Mutating a minibinder against a Brucella DUF736 protein

The surface we are looking at belongs to a DUF736 domain-containing protein from Brucella. The binder covers a patch of strands carrying aromatic and aliphatic side chains, the loops beside them, and a stretch near the target's C-terminus.

The target sequence is: MPAIGTISAGADGRFEGYLRTLFIDAPIALIPTLKSSRKAADFQIVSQGIPIGKAWIRVHPVTASNEILLLIEAPELPRPIHAFFALSQQSVQPAVFDIIWHPRSAAR

We start from a helical minibinder of 76 residues: MSLAERFKDVYLGGTPEETRRFVAEHLDEILEIYLDIVERGRYSSLAEIAIHSTLILLIESDPRIRRRYEEVRRRR

A model of the two together, with the target as the first chain:
Amino acid sequence: MPAIGTISAGADGRFEGYLRTLFIDAPIALIPTLKSSRKAADFQIVSQGIPIGKAWIRVHPVTASNEILLLIEAPELPRPIHAFFALSQQSVQPAVFDIIWHPRSAAR
Amino acid sequence: MSLAERFKDVYLGGTPEETRRFVAEHLDEILEIYLDIVERGRYSSLAEIAIHSTLILLIESDPRIRRRYEEVRRRR
Repeated sequence: MPAIGTISAGADGRFEGYLRTLFIDAPIALIPTLKSSRKAADFQIVSQGIPIGKAWIRVHPVTASNEILLLIEAPELPRPIHAFFALSQQSVQPAVFDIIWHPRSAAR
Repeated sequence: MSLAERFKDVYLGGTPEETRRFVAEHLDEILEIYLDIVERGRYSSLAEIAIHSTLILLIESDPRIRRRYEEVRRRR
């Protein structure tokens, strides 16, 4: 499954990881926010001290496990990056999640 | 507001049950969007992540939805 990076749980409810694509090679962190509404972002995404996006935790309506949706917008990007990672993995060592940008096919 | 953006609002702000109900009420249209996402091979919005994530598992797990999916796909 194509991934544009990896991410893992850090201290204090943070996530820390790395984006690596053809033209991107950067650390990222998801820093918890104080939500003002149910639709507000759960995290600010930061790279090297610069805010580059937002993330949302949602309970998957079929599996009842969590997903984190990422919107990455930075002035050097020609278009926003939309990606996600799922907390439903049963792997407990290490808790490393792939950041997925490519939608898989249902047939197979 | 587009159907995809309405779905996203329910997905981000609502309950899993509300999301499943929205799918049932708009199934053919949401299946068309799902097929466009898979054909294009990338997500172009958070709404598309929400739609793909929801529909792929419903198609794989619910025979009624899978049958409708196959019918919509055949018409394209």

Every structure and binding change here is computed, and none is measured.

At the start, the binder's first helix meets target R38, K39, W56 and R58, and its second helix begins against target P61. The following loop lies along target W101 to P103, and the third helix crosses target L69 and H82 on its way to V62. Each variant is made from the best design so far and compared with it.

We begin with I49P, and predicted binding is much weaker. Binder I49, in the third helix, rests against target L69, H82, A83 and F84. With proline there, the binder cannot be placed reliably. Proline lacks the backbone NH that a helix uses for hydrogen bonding, so it probably distorts this segment.

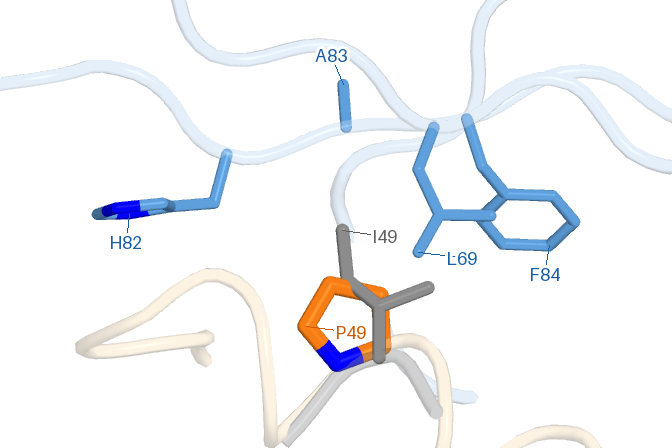
Binder mutation I49P beside target L69, H82, A83 and F84, with the old side chain gray, the new one orange and the target residues blue. In every panel, a dashed line is a polar contact in that particular model; the text follows the consensus of the predictions, so the two can differ.

Y43K is computed to be favorable. The tyrosine, in the binder loop before the third helix, lies against target F84, W101, H102 and P103. The lysine instead hydrogen-bonds to the backbone of target P103 and S105, pairs backbone to backbone with R104, and leans on R104 and A106. A long side chain ending in an amino group seems well suited to this exposed main chain. We carry Y43K forward.

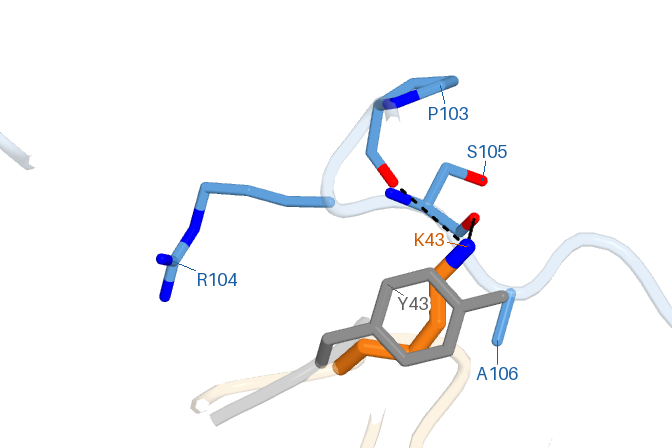
Binder mutation Y43K with target P103, R104, S105 and A106.

With P16V/G41L, predicted binding becomes much weaker. Binder P16 begins the second helix against target V59 and P61, while G41, in the binder's loop, shares a backbone hydrogen bond with target A106. The variant has no dependable bound arrangement. Leucine may forbid a turn that glycine allows, but either mutation could be responsible.

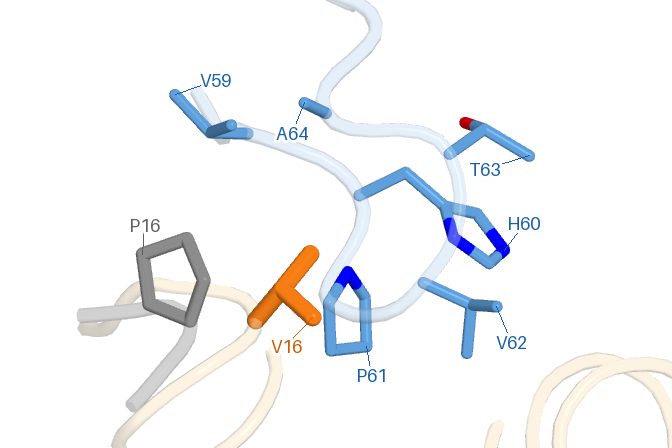
Binder mutation P16V beside target residues V59 through A64.

Next, I49Q is computed to be strongly unfavorable. In the best design so far, this helical isoleucine touches target H82 and H102. Glutamine puts a polar amide in place of hydrocarbon, but the variant's placement is too uncertain for its contacts to explain the result.

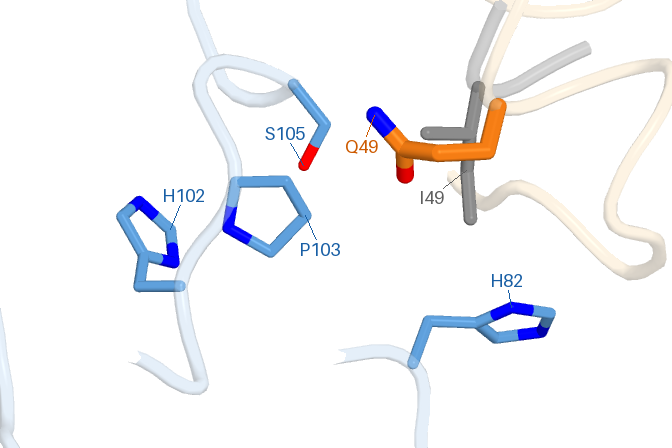
Binder mutation I49Q near target H82, H102, P103 and S105.

G13W makes predicted binding much weaker. Binder G13, at the end of the first helix, hydrogen-bonds through its backbone to target R38. Tryptophan trades that bond for contact with target K39 and W56. Meanwhile binder D9 stops resting on target K39, and binder Y11 and T54 lose target P61. The large ring probably wedges this part of the interface apart.

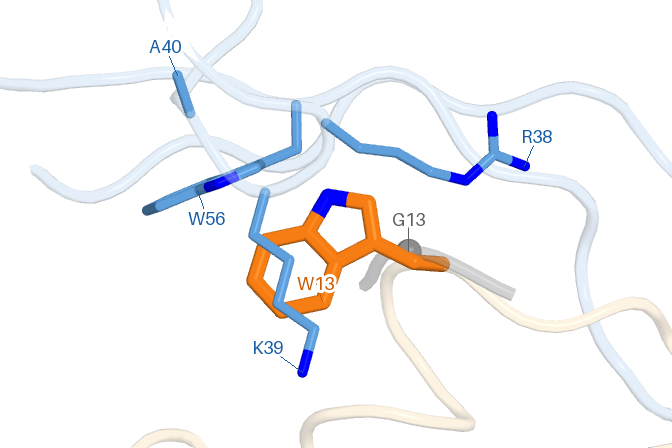
Binder mutation G13W among target R38, K39, A40 and W56.

For R42E/I49Q, predicted binding is stronger. Binder R42 holds a positive charge close to target R104, and glutamate keeps this loop contact while forming a salt bridge. Binder Q49 touches target H82 and H102, as isoleucine does. Since I49Q alone is computed to be strongly unfavorable, R42E is what makes the difference when glutamine is present, though that does not establish the salt bridge as the cause. We keep both mutations.

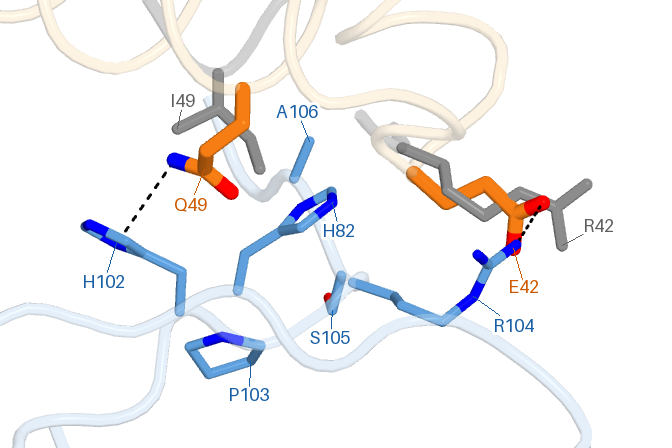
Binder mutations R42E/I49Q with target H82 and H102 through A106.

S44A is computed to be strongly unfavorable. This binder loop serine only grazes target R104, and alanine makes no lasting contact. Binder E42 gains a salt bridge to target R79, but binder K43 loses its bond to the backbone of target S105, and both K43 and binder H52 lose target A106. The serine's job may be to hold the loop in shape.

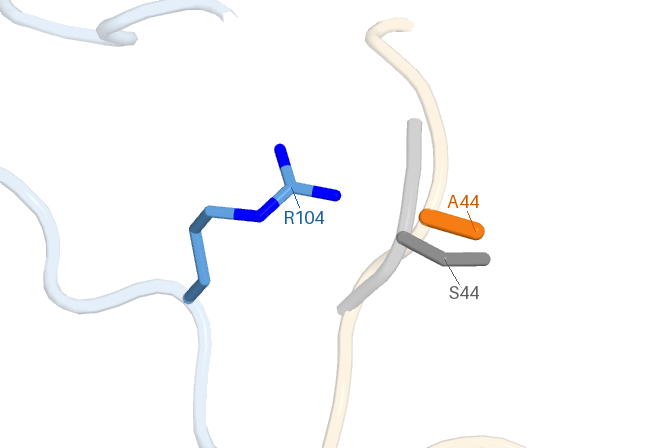
Binder mutation S44A next to target R104.

Predicted binding is much weaker with L12I. In the binder's first helix, leucine sits against target W56. Isoleucine keeps that contact and adds target K39, and binder S53 gains a hydrogen bond to target H60. Yet binder G41 and K43 lose their backbone pairing with target A106 and R104, and binder E42 no longer nestles against R104. Branching closer to the backbone may shift the whole binder enough to loosen that loop.

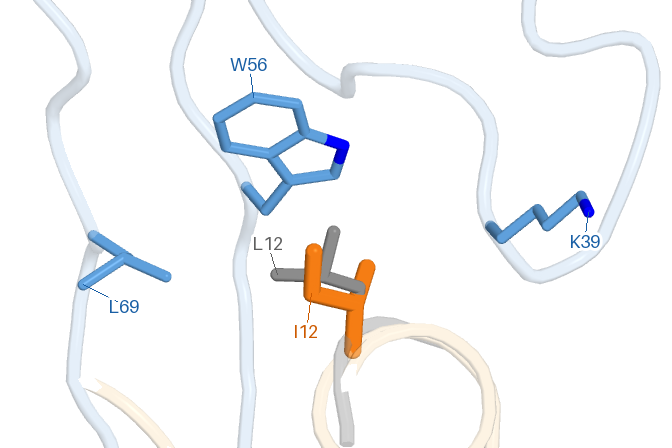
Binder mutation L12I with target K39, W56 and L69.

K43S gives much weaker predicted binding. The lysine's hydrogen bonds along target P103 to S105 disappear, leaving a serine that only brushes target R79 and S105. Serine can donate a hydrogen bond, but it is probably too short to reach the same partners from the binder's loop.

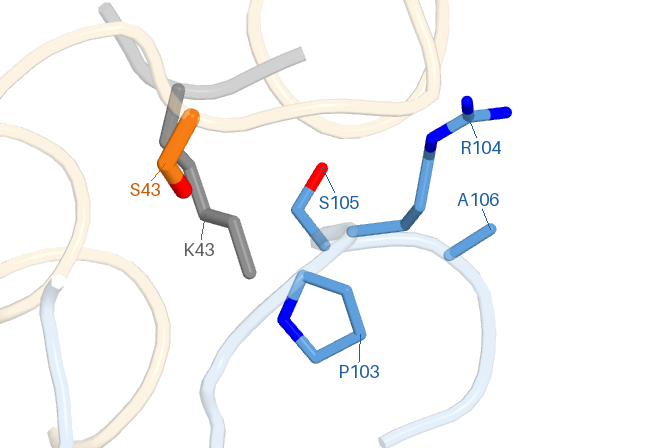
Binder mutation K43S beside target P103 through A106.

Restoring the original residue with K43Y is computed to be unfavorable. Tyrosine touches target H82, P103 and R104, bonds to the backbone of H102 and P103, and keeps the main-chain pairing with R104. It misses target S105 and A106, however, and binder Y11 loses target P61. Lysine's hold farther along the target chain may be its advantage.

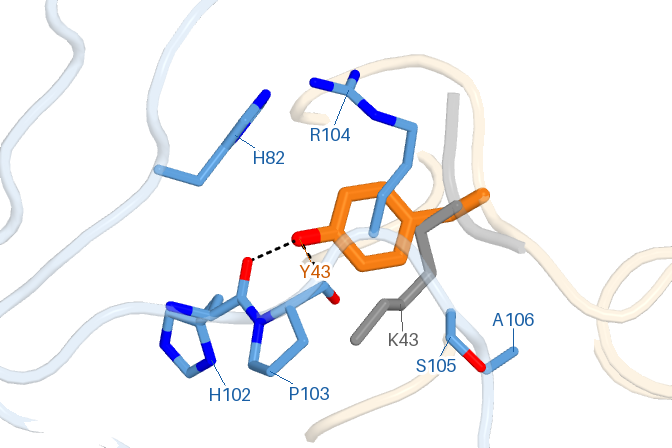
Binder mutation K43Y with target H82 and H102 through A106.

The pair Y11H/I56A is computed to be strongly unfavorable. Binder Y11, in the first helix, hydrogen-bonds to target R58 and fits against R58, P61 and L69, whereas binder I56, in the third, only skims target R108. No reliable complex emerges for the variant. Losing the tyrosine looks the likelier cause, but the two mutations are not tested separately.

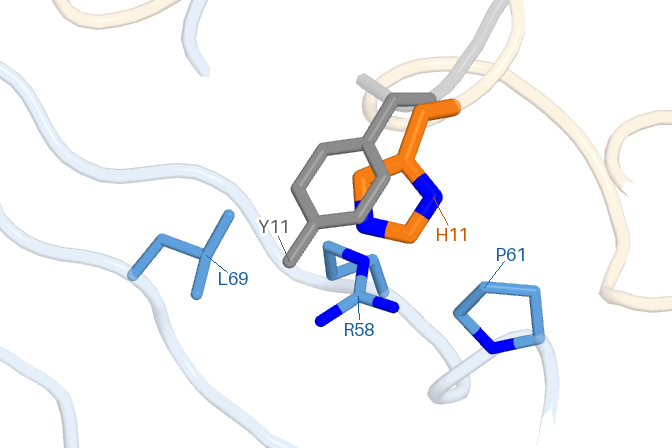
Binder mutation Y11H among target R58, P61 and L69.

With A50L, predicted binding grows stronger. Alanine at this position in the binder's third helix has no persistent target contact, and leucine just reaches target L69. Elsewhere, the backbones of binder L12 and G14 gain hydrogen bonds to target R58. The larger hydrophobic side chain may fill space in a way that seats the first helix better. A50L joins the best design so far.

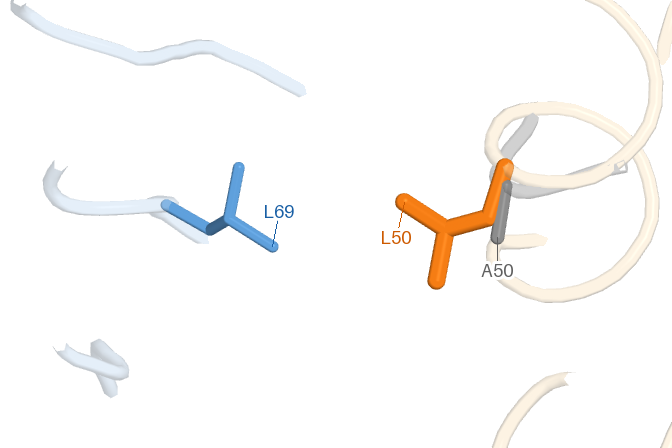
Binder mutation A50L next to target L69.

Q49V/L57A leaves predicted binding about the same. Both smaller residues in the third helix keep the existing partners: target H82 and H102 for binder position 49, and target V62 for position 57. Binder S53 gains a hydrogen bond to target H60 while binder K43 loses one to target S105, so the changes may offset each other. We retain Q49 and L57.

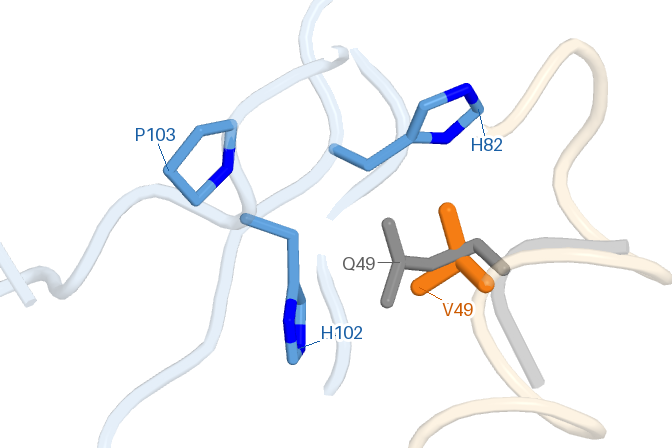
Binder mutation Q49V near target H82, H102 and P103.

T15D is computed to be unfavorable. Threonine, in the binder's first loop, lightly touches target R38 and R58. You might expect aspartate to suit those arginines, but it makes no stable contact with the target. Binder L50 settles closer to target L69, while binder G14 loses its backbone bond to target R58, suggesting a less suitable loop shape.

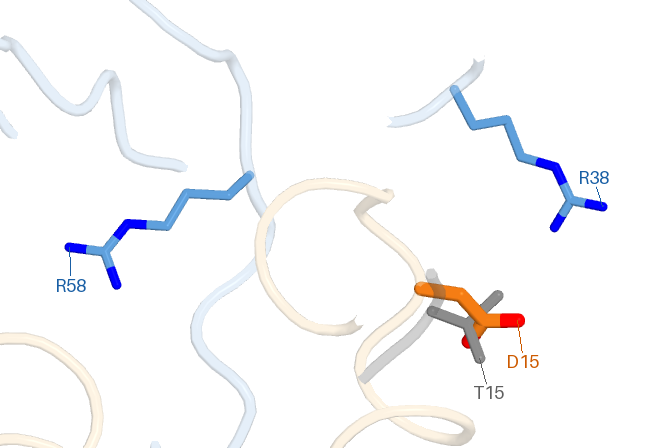
Binder mutation T15D with target R38 and R58.

Predicted binding is essentially unchanged by S45N. Just before the binder's third helix, serine and asparagine both make only glancing contact with target H82. Exchanging small polar residues here appears to matter little, and the serine stays.

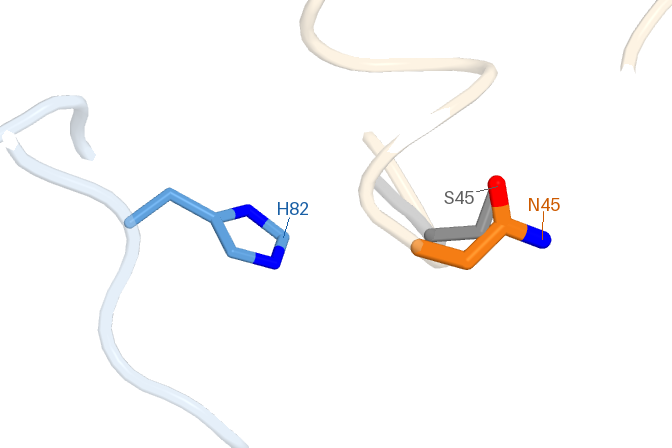
Binder mutation S45N beside target H82.

K43E makes predicted binding weaker. Glutamate gives up the lysine's hydrogen bonds and only grazes target R104 and S105. Binder G41 also loses its bond to target A106, and binder Y11 and V38 no longer rest against target R58 and R108, respectively. A carboxylate cannot donate hydrogen bonds to backbone carbonyls, which probably outweighs any attraction to the nearby arginine.

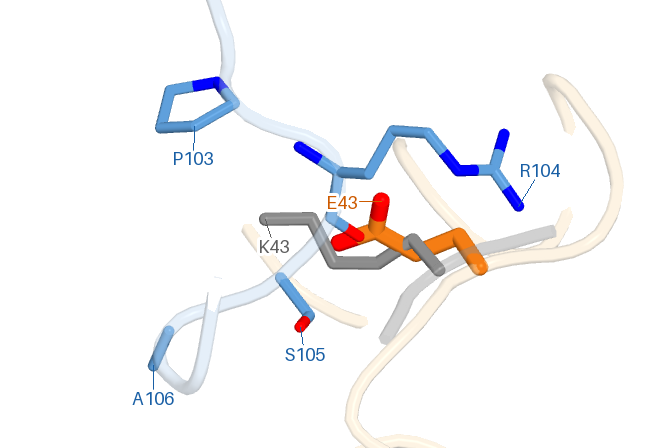
Binder mutation K43E alongside target P103 through A106.

T19G is computed to be strongly unfavorable. Threonine in the binder's second helix presses against target P61, and glycine has no side chain to do so. Binder L50 moves onto target L69, but binder Y11, P16 and L46 lose target L69, P61 and W56, respectively. Glycine may both leave a gap and loosen the helix.

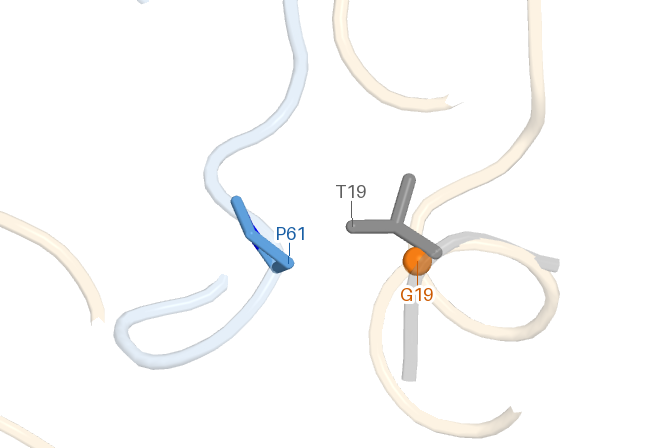
Binder mutation T19G next to target P61.

Reversing a charge with E42K is computed to be roughly neutral. Lysine in the binder's loop still lies against target R104, but the salt bridge is gone. That bridge therefore seems to contribute little in this design, and charge alone is a doubtful explanation for the earlier effect of R42E. We stay with glutamate.

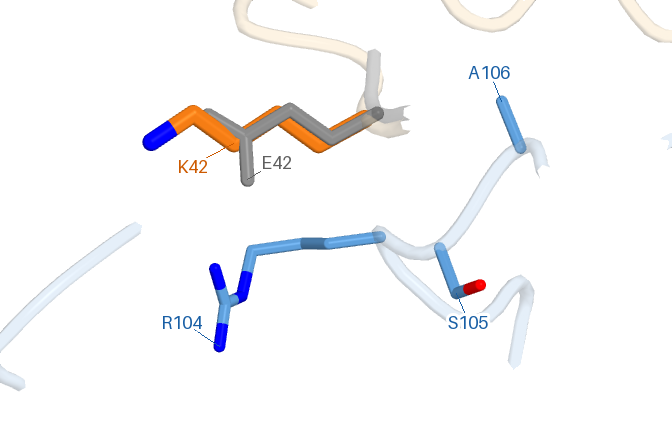
Binder mutation E42K with target R104, S105 and A106.

For E60Y, predicted binding is much weaker. Binder E60, in the third helix, has no consistent target contact in the best design so far, and the tyrosine variant cannot be positioned with confidence. The contacts do not explain this result.

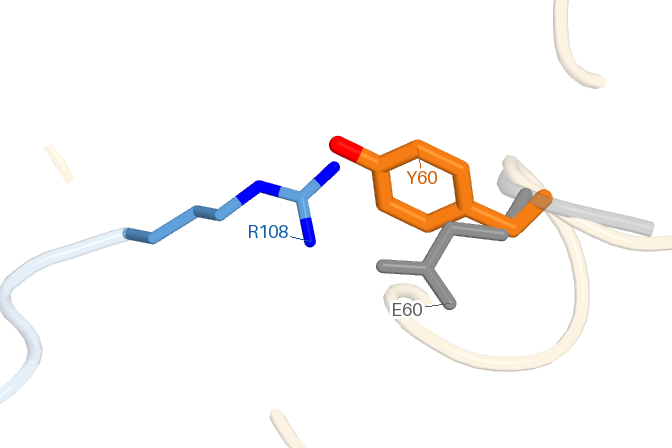
Binder mutation E60Y near target R108.

The best design overall carries R42E/Y43K/Q49 and L50, that is, the mutations R42E/Y43K/I49Q/A50L. Its predicted binding is much stronger than that of the starting design, and its interface is modelled with confidence.

Its sequence is: MSLAERFKDVYLGGTPEETRRFVAEHLDEILEIYLDIVERGEKSSLAEQLIHSTLILLIESDPRIRRRYEEVRRRR

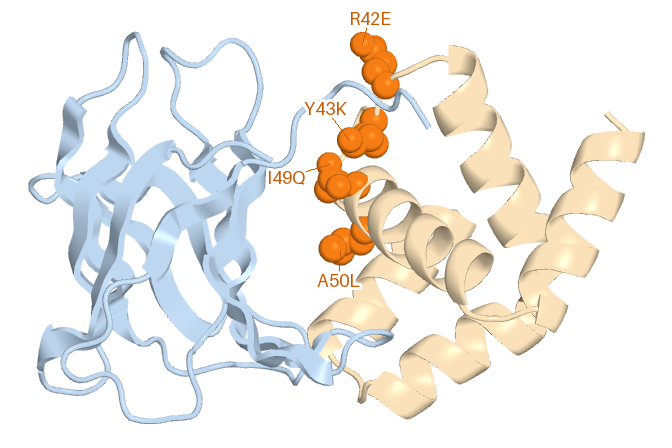
The whole final complex, with the target pale blue, the binder pale orange and the side chains that differ from the start shown as orange spheres.

So what does this target want? The predictions favor a binder loop that follows the backbone of target P103 to A106, with main-chain bonds from binder G41 and K43. At binder position 43, the long, positively charged lysine is preferred over tyrosine, glutamate and serine, and serine is preferred over alanine at 44. Position 42 accepts glutamate or lysine.

Across the rest of the site, the favored design keeps binder Y11 against target R58, P61 and L69, leucine at binder position 12 on target W56, and binder P16 and T19 around target P61. Glycine at binder position 13 and the neighboring backbone engage target R38 and R58, apparently helped by a hydrophobic leucine at binder position 50. Binder position 49, facing target H82 and H102, takes isoleucine, valine or glutamine depending on the surrounding sequence.

The predictions argue against proline at binder position 49, glutamine there while arginine remains at 42, glycine at 19, tryptophan at 13, isoleucine at 12 and tyrosine at 60. They also discourage adding acidic residues simply because target arginines are nearby: on this surface, preserving hydrogen bonds that involve the backbone appears to matter more than matching charges.